Researcher: The target is glutathione peroxidase from Pseudomonadota, possibly one domain of it: MSQDTPPDRLANDPRSPFHDPAALERGIGVRFNGVERHNVEEYCVSEGWVRVPVGKSLDRRGNPMTVKVNGTVEVWYLS

The starting antibody Fv is: VH: QVQLVQSGAEVKKPGASVKVSCKAFGYILTAYSIHWVRQAPGQGLEWVGWISPIDGDTNYAQKFQGRVTMTRDTSISTAYMELSRLRSDDTAVYYCAREFEFLRFFDIWGQGTMVTVSS VL: DIQMTQSPSSVSASVGDRVTIACRASESVDLDLNWYQQRPGKAPQLLIYAARFVWSGVPSRFSGSGSGTDFTLTINSLQPEDFATYYCQQRSWLSSTFGGGTKLEIK

Structure prediction before any mutation:
Amino acid sequence: MSQDTPPDRLANDPRSPFHDPAALERGIGVRFNGVERHNVEEYCVSEGWVRVPVGKSLDRRGNPMTVKVNGTVEVWYLS
Amino acid sequence: QVQLVQSGAEVKKPGASVKVSCKAFGYILTAYSIHWVRQAPGQGLEWVGWISPIDGDTNYAQKFQGRVTMTRDTSISTAYMELSRLRSDDTAVYYCAREFEFLRFFDIWGQGTMVTVSS
Amino acid sequence: DIQMTQSPSSVSASVGDRVTIACRASESVDLDLNWYQQRPGKAPQLLIYAARFVWSGVPSRFSGSGSGTDFTLTINSLQPEDFATYYCQQRSWLSSTFGGGTKLEIK
């Protein structure tokens, strides 16, 4: 029986090498330190971090300013 | 089936307020942001604002600042938009829409709620 | 606020035609540009996200291109069900703006 799990690392930014439309289009649930999260811009399960927006701040290109937060990451497909 | 179901049509007088509901079915409301978009008869789409259902954070288009309030009740999987001090040019169909996580587009839309403001 | 300008405001075309719709942003939106189809009396439906990715279930005759300020939606081989109004949308972090729409009418 094959496991159907999301990639180890995914990014929302379409210019990222970790942007994977096929995976992202299925919807990704993220649990960080045991709590489900939304507004995750990028994650890495094996390295144990998520990248999340810092309030309403924007960078010079109009994208959310983000911070990397270390912790336990679990991911699953929503579909 | 994933679905957003909105409250029924409203007829209001100028100066009144309207509160439109948007109930989520088939998914967990707190997993996605909810946006509100309106469309006046024969006109284009106009973004009103956004709410994060998990923490209640909001952002509104400048045009609506001070007149719109977006809220939610996660226990009944429902988001709300309240628009106050209504004017005749607020007559429109009001849509709620779910924003797809990671990709920032509106993948599921409610059926729309017609709000008519007439004297 | 970023203004989105669509052209043309309407277009009349025949089944089988290739139709191109343009969208211009008042300032760069990078790739944060989506396209929606709205059939009469219905809510909009997503066609294209991030300027060029075709959404699941959308026919392959739809394509998107562009970055920065100039974007294009192309329909190759127009079908009768494509009679609708098309909107571009910029989606910045906390806000959004739609173009004015392009109404596509079948001759």
């Amino acid at each position: 029986m094959s496991q159907d799990t999301p990639p180890d690392r995914l990014a929302n930014d379409p210019r990222s090498p970790f942007h994977d439309p096929a995976a992202l289009e299925r919807g990704i649930g993220v649990r960080f330190n045991g709590v489900e999260r939304h507004n995750v811009e990028e994650y890495c399960v094996s390295e144990g971090w998520v990248r999340v927006p810092v309030g309403k701040s924007l960078d010079r290109r109009g994208n959310p300013m983000t911070v990397k937060v270390n912790g336990t990451v679990e991911v699953w497909y929503l579909s | 089936q994933v679905q957003l179901v909105q409250s029924g049509a409203e007829v209001k007088k100028p100066g009144a307020s309207v509160k439109v509901s948007c109930k989520a079915f088939g998914y967990i409301l707190t997993a996605y942001s909810i946006h509100w978009v309106r469309q006046a008869p024969g006109q284009g789409l106009e973004w009103v604002g956004w709410i994060s259902p998990i923490d209640g954070d909001t952002n509104y288009a400048q045009k609506f600042q001070g007149r719109v309030t977006m809220t939610r009740d996660t226990s009944i999987s429902t988001a709300y938009m309240e628009l106050s001090r209504l004017r005749s040019d607020d007559t429109a169909v009001y849509y709620c829409a779910r924003e797809f996580e990671f990709l920032r587009f509106f993948d599921i839309w409610g059926q729309g709620t017609m709000v008519t403001v007439s004297s | 606020d970023i203004q989105m300008t669509q052209s043309p405001s309407s277009v009349s075309a025949s089944v089988g035609d290739r139709v191109t719709i343009a969208c211009r942003a008042s300032e760069s939106v990078d790739l944060d540009l989506n396209w929606y189809q709205q059939r009469p009396g219905k809510a909009p439906q997503l066609l294209i996200y991030a300027a060029r990715f075709v959404w699941s279930g959308v026919p392959s005759r739809f394509s998107g291109s562009g970055s920065g300020t100039d974007f294009t939606l192309t329909i190759n081989s127009l079908q009768p069900e494509d009679f609708a109004t098309y909107y571009c949308q910029q989606r910045s972090w906390l806000s959004s703006t739609f173009g004015g729409g392009t109404k596509l009418e079948i001759k």

How does it sit?

Modeller: Heavy F102 nestles among target L24, I28, V30, V40 and Y43. Light W93 lies against target P53, L58 and P64, while light D30 pairs with target R15. All structures and outcomes here are computed predictions, not measurements. Numbering is sequential along each chain, and residues not marked heavy or light are the target's.

Researcher: Light W93 also touches N39 and K56. Can I order light W93Y without losing binding?

Modeller: Yes, predicted binding holds steady. Tyrosine keeps P53, L58 and P64, so a smaller ring seems sufficient. The start remains the working design.

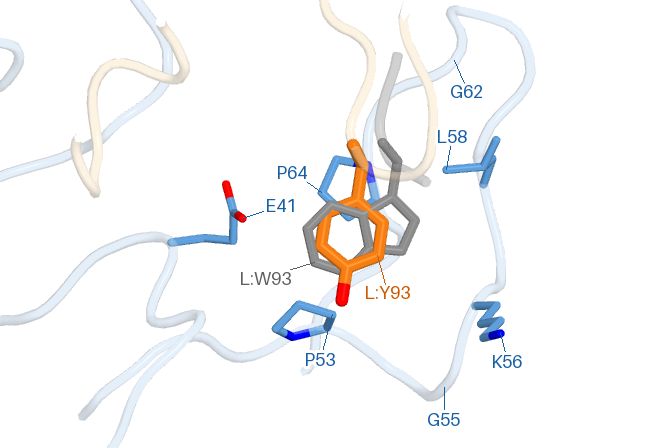
Light W93Y, old side chain gray and new orange, with target P53, L58 and P64 in blue. Here and below, any dashes link polar atoms that lie close in one sampled model; some don't hold up in repeat predictions, and the text doesn't count them.

Researcher: Heavy I54 rests on H38, light W55 on E25. Is heavy I54Q/light W55K tighter or looser?

Modeller: Predicted tighter, and it becomes the working design. Glutamine keeps H38, and lysine only grazes E25, which now hydrogen-bonds to light S56. Those bonds may help, but neither replacement can be credited alone.

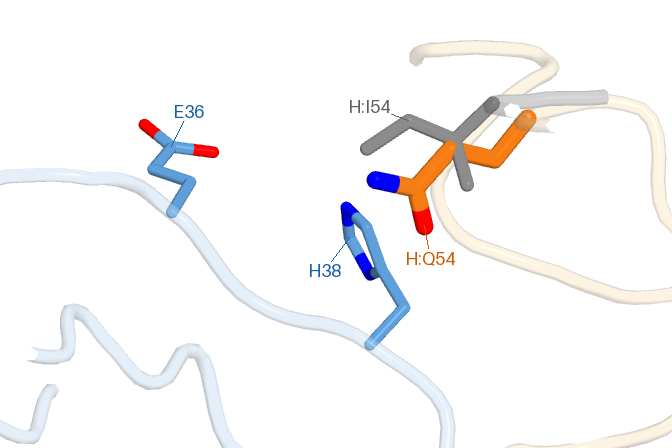
Heavy I54Q with target E36 and H38.

Researcher: Heavy S52 grazes N39, heavy F102 fills its hydrophobic patch and bonds to N12 through its backbone, and light S92 has no steady partner. Would heavy S52L/heavy F102P/light S92I hurt?

Modeller: Yes, predicted binding weakens. The pose is too uncertain to read contacts from, though proline's lack of an aromatic ring and backbone NH may matter.

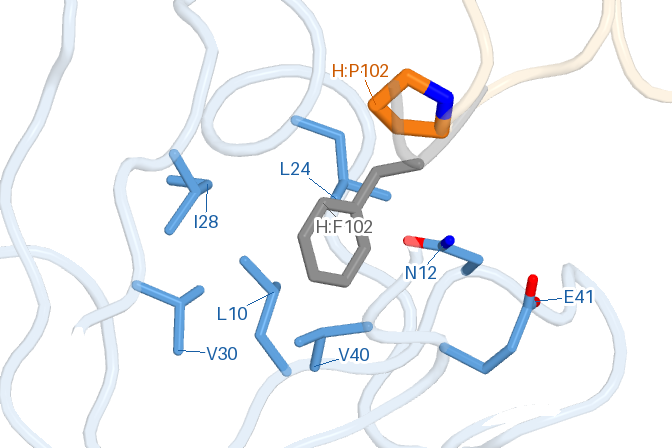
Heavy F102P with target N12, L24, I28 and V40.

Researcher: Heavy F100 lies against L24, E25 and G27. Can I safely order heavy F100N?

Modeller: Yes, predicted binding improves greatly, so it carries forward. Asparagine hydrogen-bonds to the L24 backbone. Exposed backbone probably suits an amide better than a ring, despite the loss of a K56 salt bridge and bonds to N12 elsewhere.

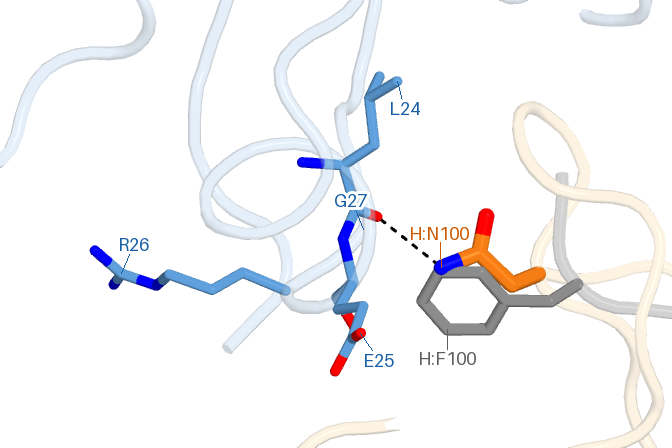
Heavy F100N with target L24, E25 and G27.

Researcher: Heavy S33 has no steady contact, light D30 engages R15, R61 and N63, and light W93 covers the P64 patch. Is heavy S33D/light D30G/light W93Y tighter or looser?

Modeller: Far looser, by prediction. Tyrosine keeps most contacts, while aspartate and glycine hold none. Losing the R15 salt bridge is a plausible cause.

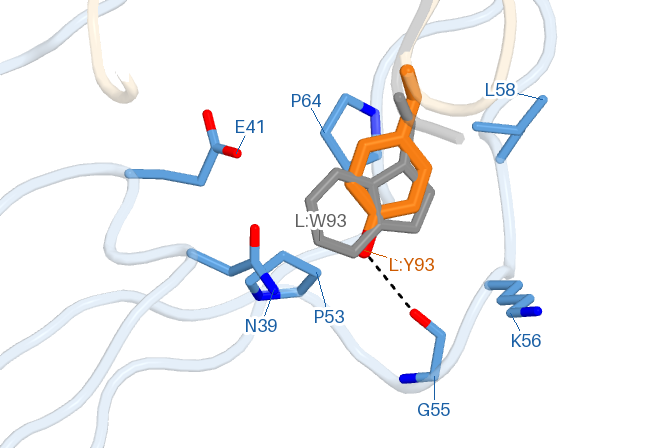
Light W93Y with target P53, K56, L58 and P64.

Researcher: Light V29 only brushes R61. Is light V29D likely to hurt?

Modeller: Yes, modelled binding falls sharply. Aspartate also just brushes R61, and light L31 loses R15. These contacts hardly explain the drop; valine may support the loop's shape.

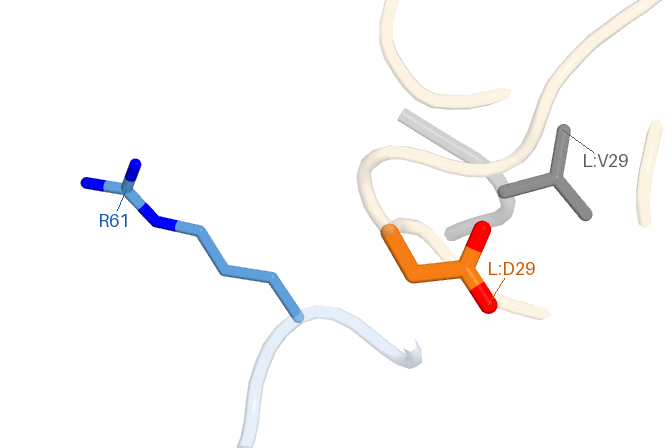
Light V29D near target R61, with the old binder laid onto the new pose.

Researcher: Heavy E101 hydrogen-bonds to H38, light F53 touches P14, H19 and P21, and light W93 covers its usual patch. Can I order heavy E101W/light F53Y/light W93Y without worry?

Modeller: No, binding is expected to drop. Heavy W101 packs more widely but loses the H38 bond, light Y53 loses P14, and light Y93 loses N39. Extra bulk may not make up for the polar contact.

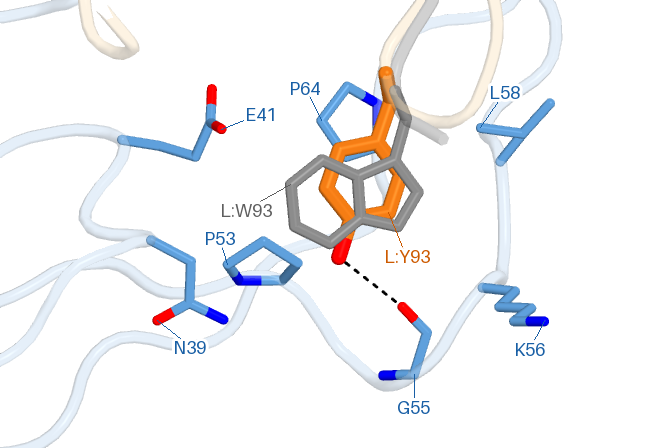
Light W93Y with target N39, P53, L58 and P64.

Researcher: Light K55 scarcely reaches E25. Is light K55Y tighter or looser than the working design?

Modeller: Neither; predicted affinity is similar, so lysine stays. Tyrosine leans on E25, apparently adding little.

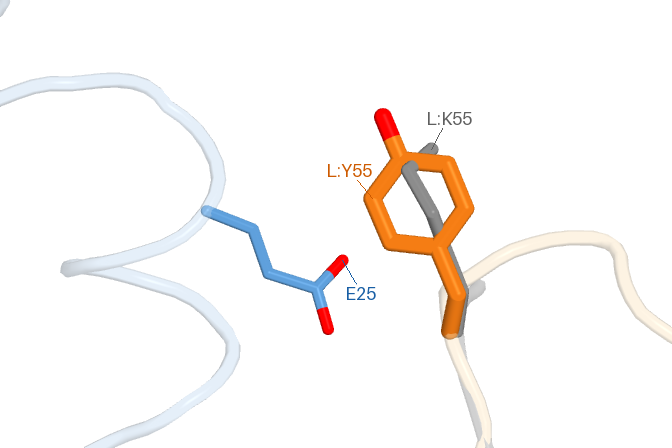
Light K55Y with target E25.

Researcher: Light S92 still lacks a partner. Would light S92R harm the interaction?

Modeller: No, it is predicted to help, and joins the working design. Arginine hydrogen-bonds to N63 and the backbone of R61 and G62, probably spanning a gap too wide for serine.

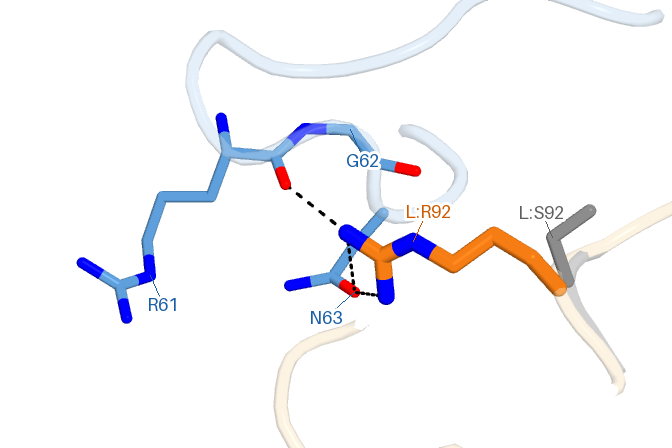
Light S92R with target R61, G62 and N63.

Researcher: Heavy Y32 touches L78, heavy E101 bonds to H38 and N39, and heavy L103 meets L24 and E25. Is heavy Y32F/heavy E101Y/heavy L103Y safe to order?

Modeller: No, predicted binding drops steeply. Packing persists, but the glutamate's hydrogen bonds vanish, as do those from heavy N100 to L24 and light D30 to N63. These polar losses may be responsible.

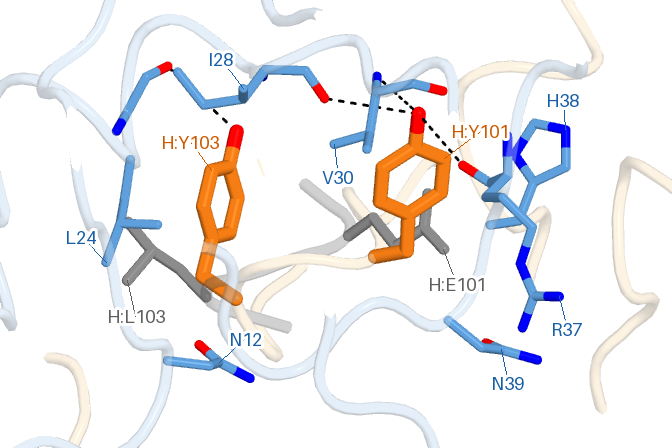
Heavy E101Y/heavy L103Y with target L24, E25, H38 and N39.

Researcher: Heavy N100 bonds to the L24 and E25 backbone, light L31 touches P14 and R15, and light R92 holds R61 through N63. Is heavy N100L/light L31D/light R92E tighter or looser?

Modeller: Much looser, as modelled. Leucine merely rests on E25, aspartate keeps only P14, and glutamate disengages. Removing hydrogen-bond donors from two stretches of target backbone is the likely cost.

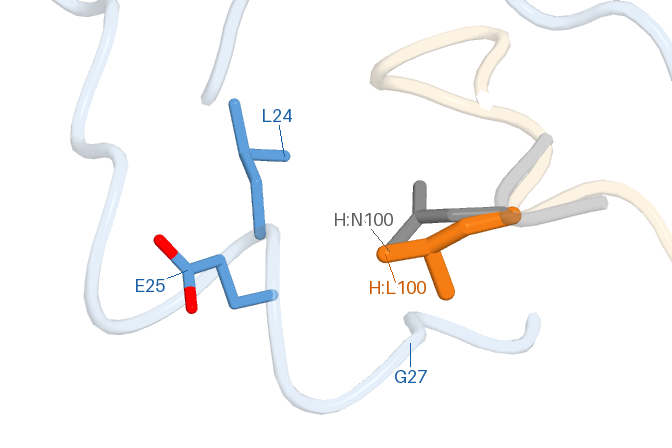
Heavy N100L with target L24, E25 and G27.

Researcher: Heavy F102 fills its patch, and light D30 forms salt bridges with R15 and R61. Would heavy F102L/light D30L hurt?

Modeller: Yes, badly, in the prediction. Heavy L102 keeps L24 and I28 but misses V30, V40 and Y43, while light L30 cannot form salt bridges. Either loss could dominate.

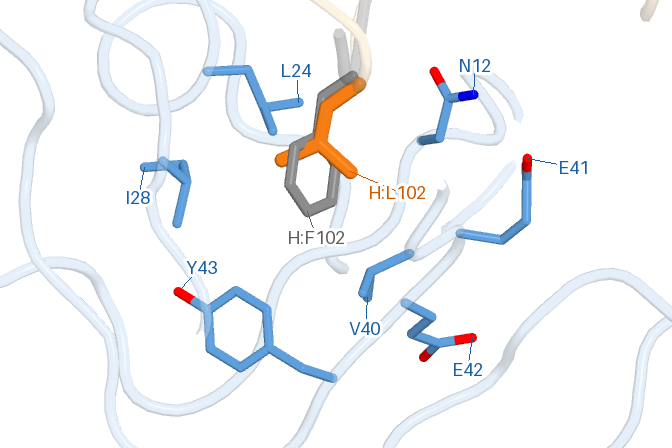
Heavy F102L with target L24, I28, V40 and Y43.

Researcher: Heavy Q54 bonds to the H38 backbone, and light W93 touches P53, L58 and P64. Can I order heavy Q54L/light W93Y without losing binding?

Modeller: Yes, computed binding stays about level, and the working design stands. Leucine lies along E36, R37 and H38, perhaps offsetting the lost bond. Tyrosine trades L58 for a bond to the G55 backbone.

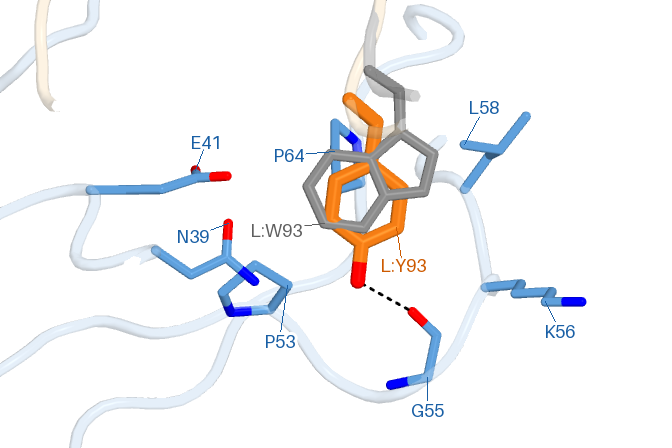
Light W93Y with target P53, G55 and P64.

Researcher: Heavy I28 has no lasting contact, light D32 grazes N63, and light W93 sits as before. Is heavy I28R/light D32W/light W93Y tighter or looser?

Modeller: Predicted tighter, and all three carry forward. Heavy R28 forms a salt bridge with E36, light W32 meets N12 and P14 and bonds to N63, and tyrosine keeps the patch. The new contacts plausibly outweigh the bonds lost by heavy E101 and light R92, though their shares are unknown.

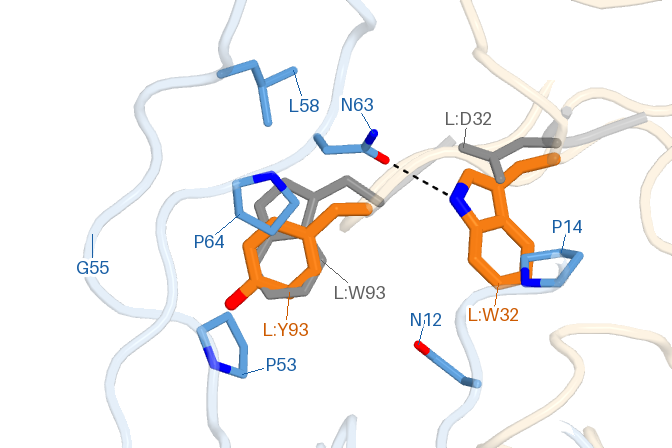
Light W93Y/light D32W with target N12, P14, P53, N63 and P64.

Researcher: Heavy F102 contacts N12, L24, I28, V30, V40 and Y43. Is heavy F102E likely to hurt?

Modeller: Yes, predicted binding declines. Glutamate bonds to the I28 backbone but gives up V30, V40 and Y43. A charge probably suits this hydrophobic patch poorly.

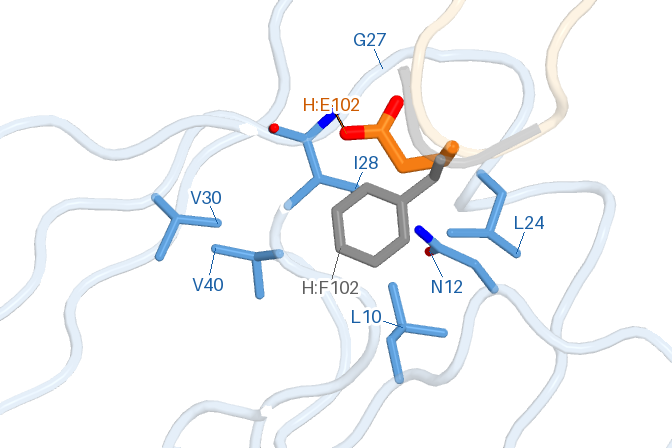
Heavy F102E with target L24, I28, V30 and V40.

Researcher: Heavy P53 and heavy Q54 touch H38, and light D30 engages R15, R61 and N63. Can I safely order heavy P53H/heavy Q54F/light D30Y?

Modeller: No, expected binding falls. Histidine loses contact, and phenylalanine touches H38 without the hydrogen bond. Tyrosine bonds to D13 but forfeits the R15 salt bridge, possibly a poor trade.

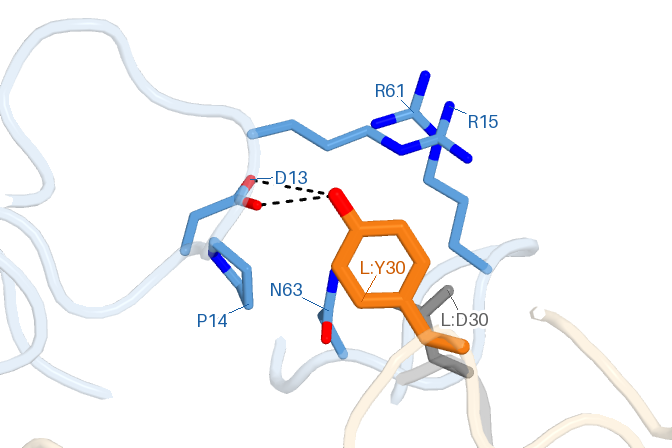
Light D30Y with target D13, R15, R61 and N63.

Researcher: Light L31 rests against P14 and R15. Is the light L31V variant tighter or looser?

Modeller: Neither; modelled affinity roughly matches, and leucine stays. Valine keeps only P14, which light W32 stops touching, so the lost contacts seem dispensable.

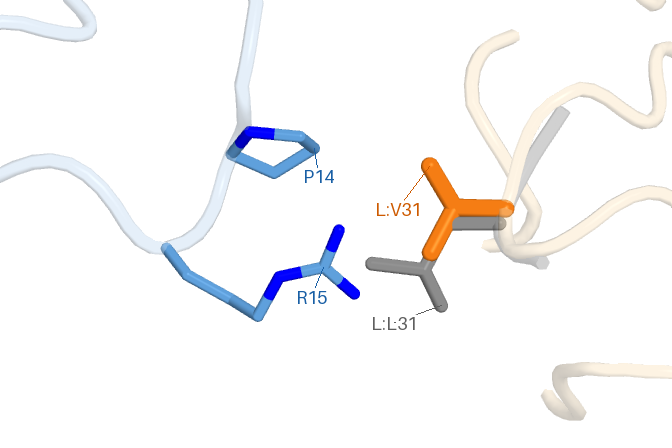
Light L31V with target P14 and R15.

Researcher: Heavy E101 bonds to H38, light F53 touches P14, H19 and P21, and light R92 meets L58 and G62. Would heavy E101S/light F53Y/light R92Y hurt?

Modeller: Yes, predicted binding suffers greatly. Light Y92 bonds to G62 and N63, but serine hardly reaches H38 and light Y53 loses P14. Heavy P53 and heavy Q54 also lose H38 interactions, suggesting that this region loosens.

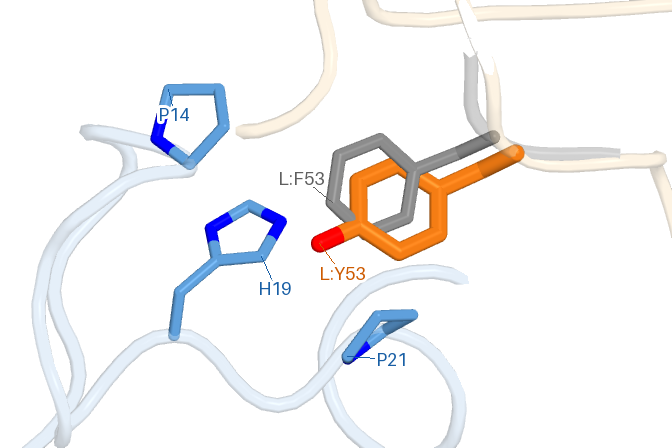
Light F53Y with target P14, H19 and P21.

Researcher: Which variant ranks best overall?

Modeller: The one carrying heavy I28R/I54Q/F100N and light D32W/W55K/S92R/W93Y. Its interface is confidently modelled, and it is predicted to bind far better than the start: VH: QVQLVQSGAEVKKPGASVKVSCKAFGYRLTAYSIHWVRQAPGQGLEWVGWISPQDGDTNYAQKFQGRVTMTRDTSISTAYMELSRLRSDDTAVYYCARENEFLRFFDIWGQGTMVTVSS VL: DIQMTQSPSSVSASVGDRVTIACRASESVDLWLNWYQQRPGKAPQLLIYAARFVKSGVPSRFSGSGSGTDFTLTINSLQPEDFATYYCQQRRYLSSTFGGGTKLEIK

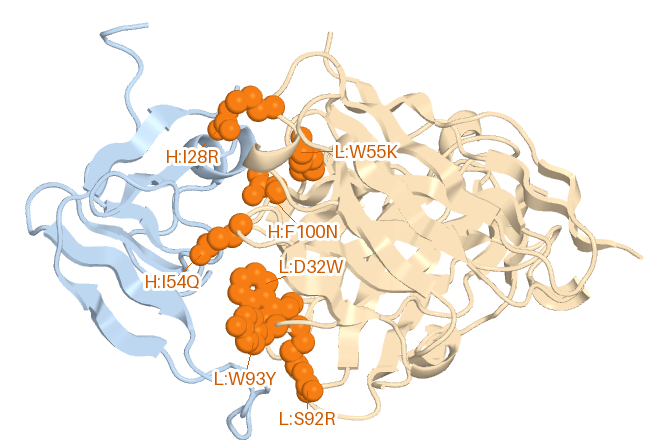
The final complex, target pale blue and binder pale orange, with side chains differing from the start as orange spheres.

Researcher: What does this target want from a binder?

Modeller: The predictions favor a hydrophobic anchor surrounded by polar contacts. Single replacements support phenylalanine at heavy 102 for the patch around I28 and V40, asparagine at heavy 100 for the L24 backbone, and arginine at light 92 for the G62 loop.

Evidence from combined replacements is less certain, but favors aspartate at light 30 facing R15, glutamate at heavy 101 facing H38, arginine at heavy 28 facing E36, and tryptophan at light 32 beside P14. There is latitude for tryptophan or tyrosine at light 93, lysine or tyrosine at light 55, and leucine or valine at light 31.

The predictions argue against putting an acid at heavy 102 or light 29, and against trading the polar contacts of heavy 100, heavy 101 and light 30 for bulk.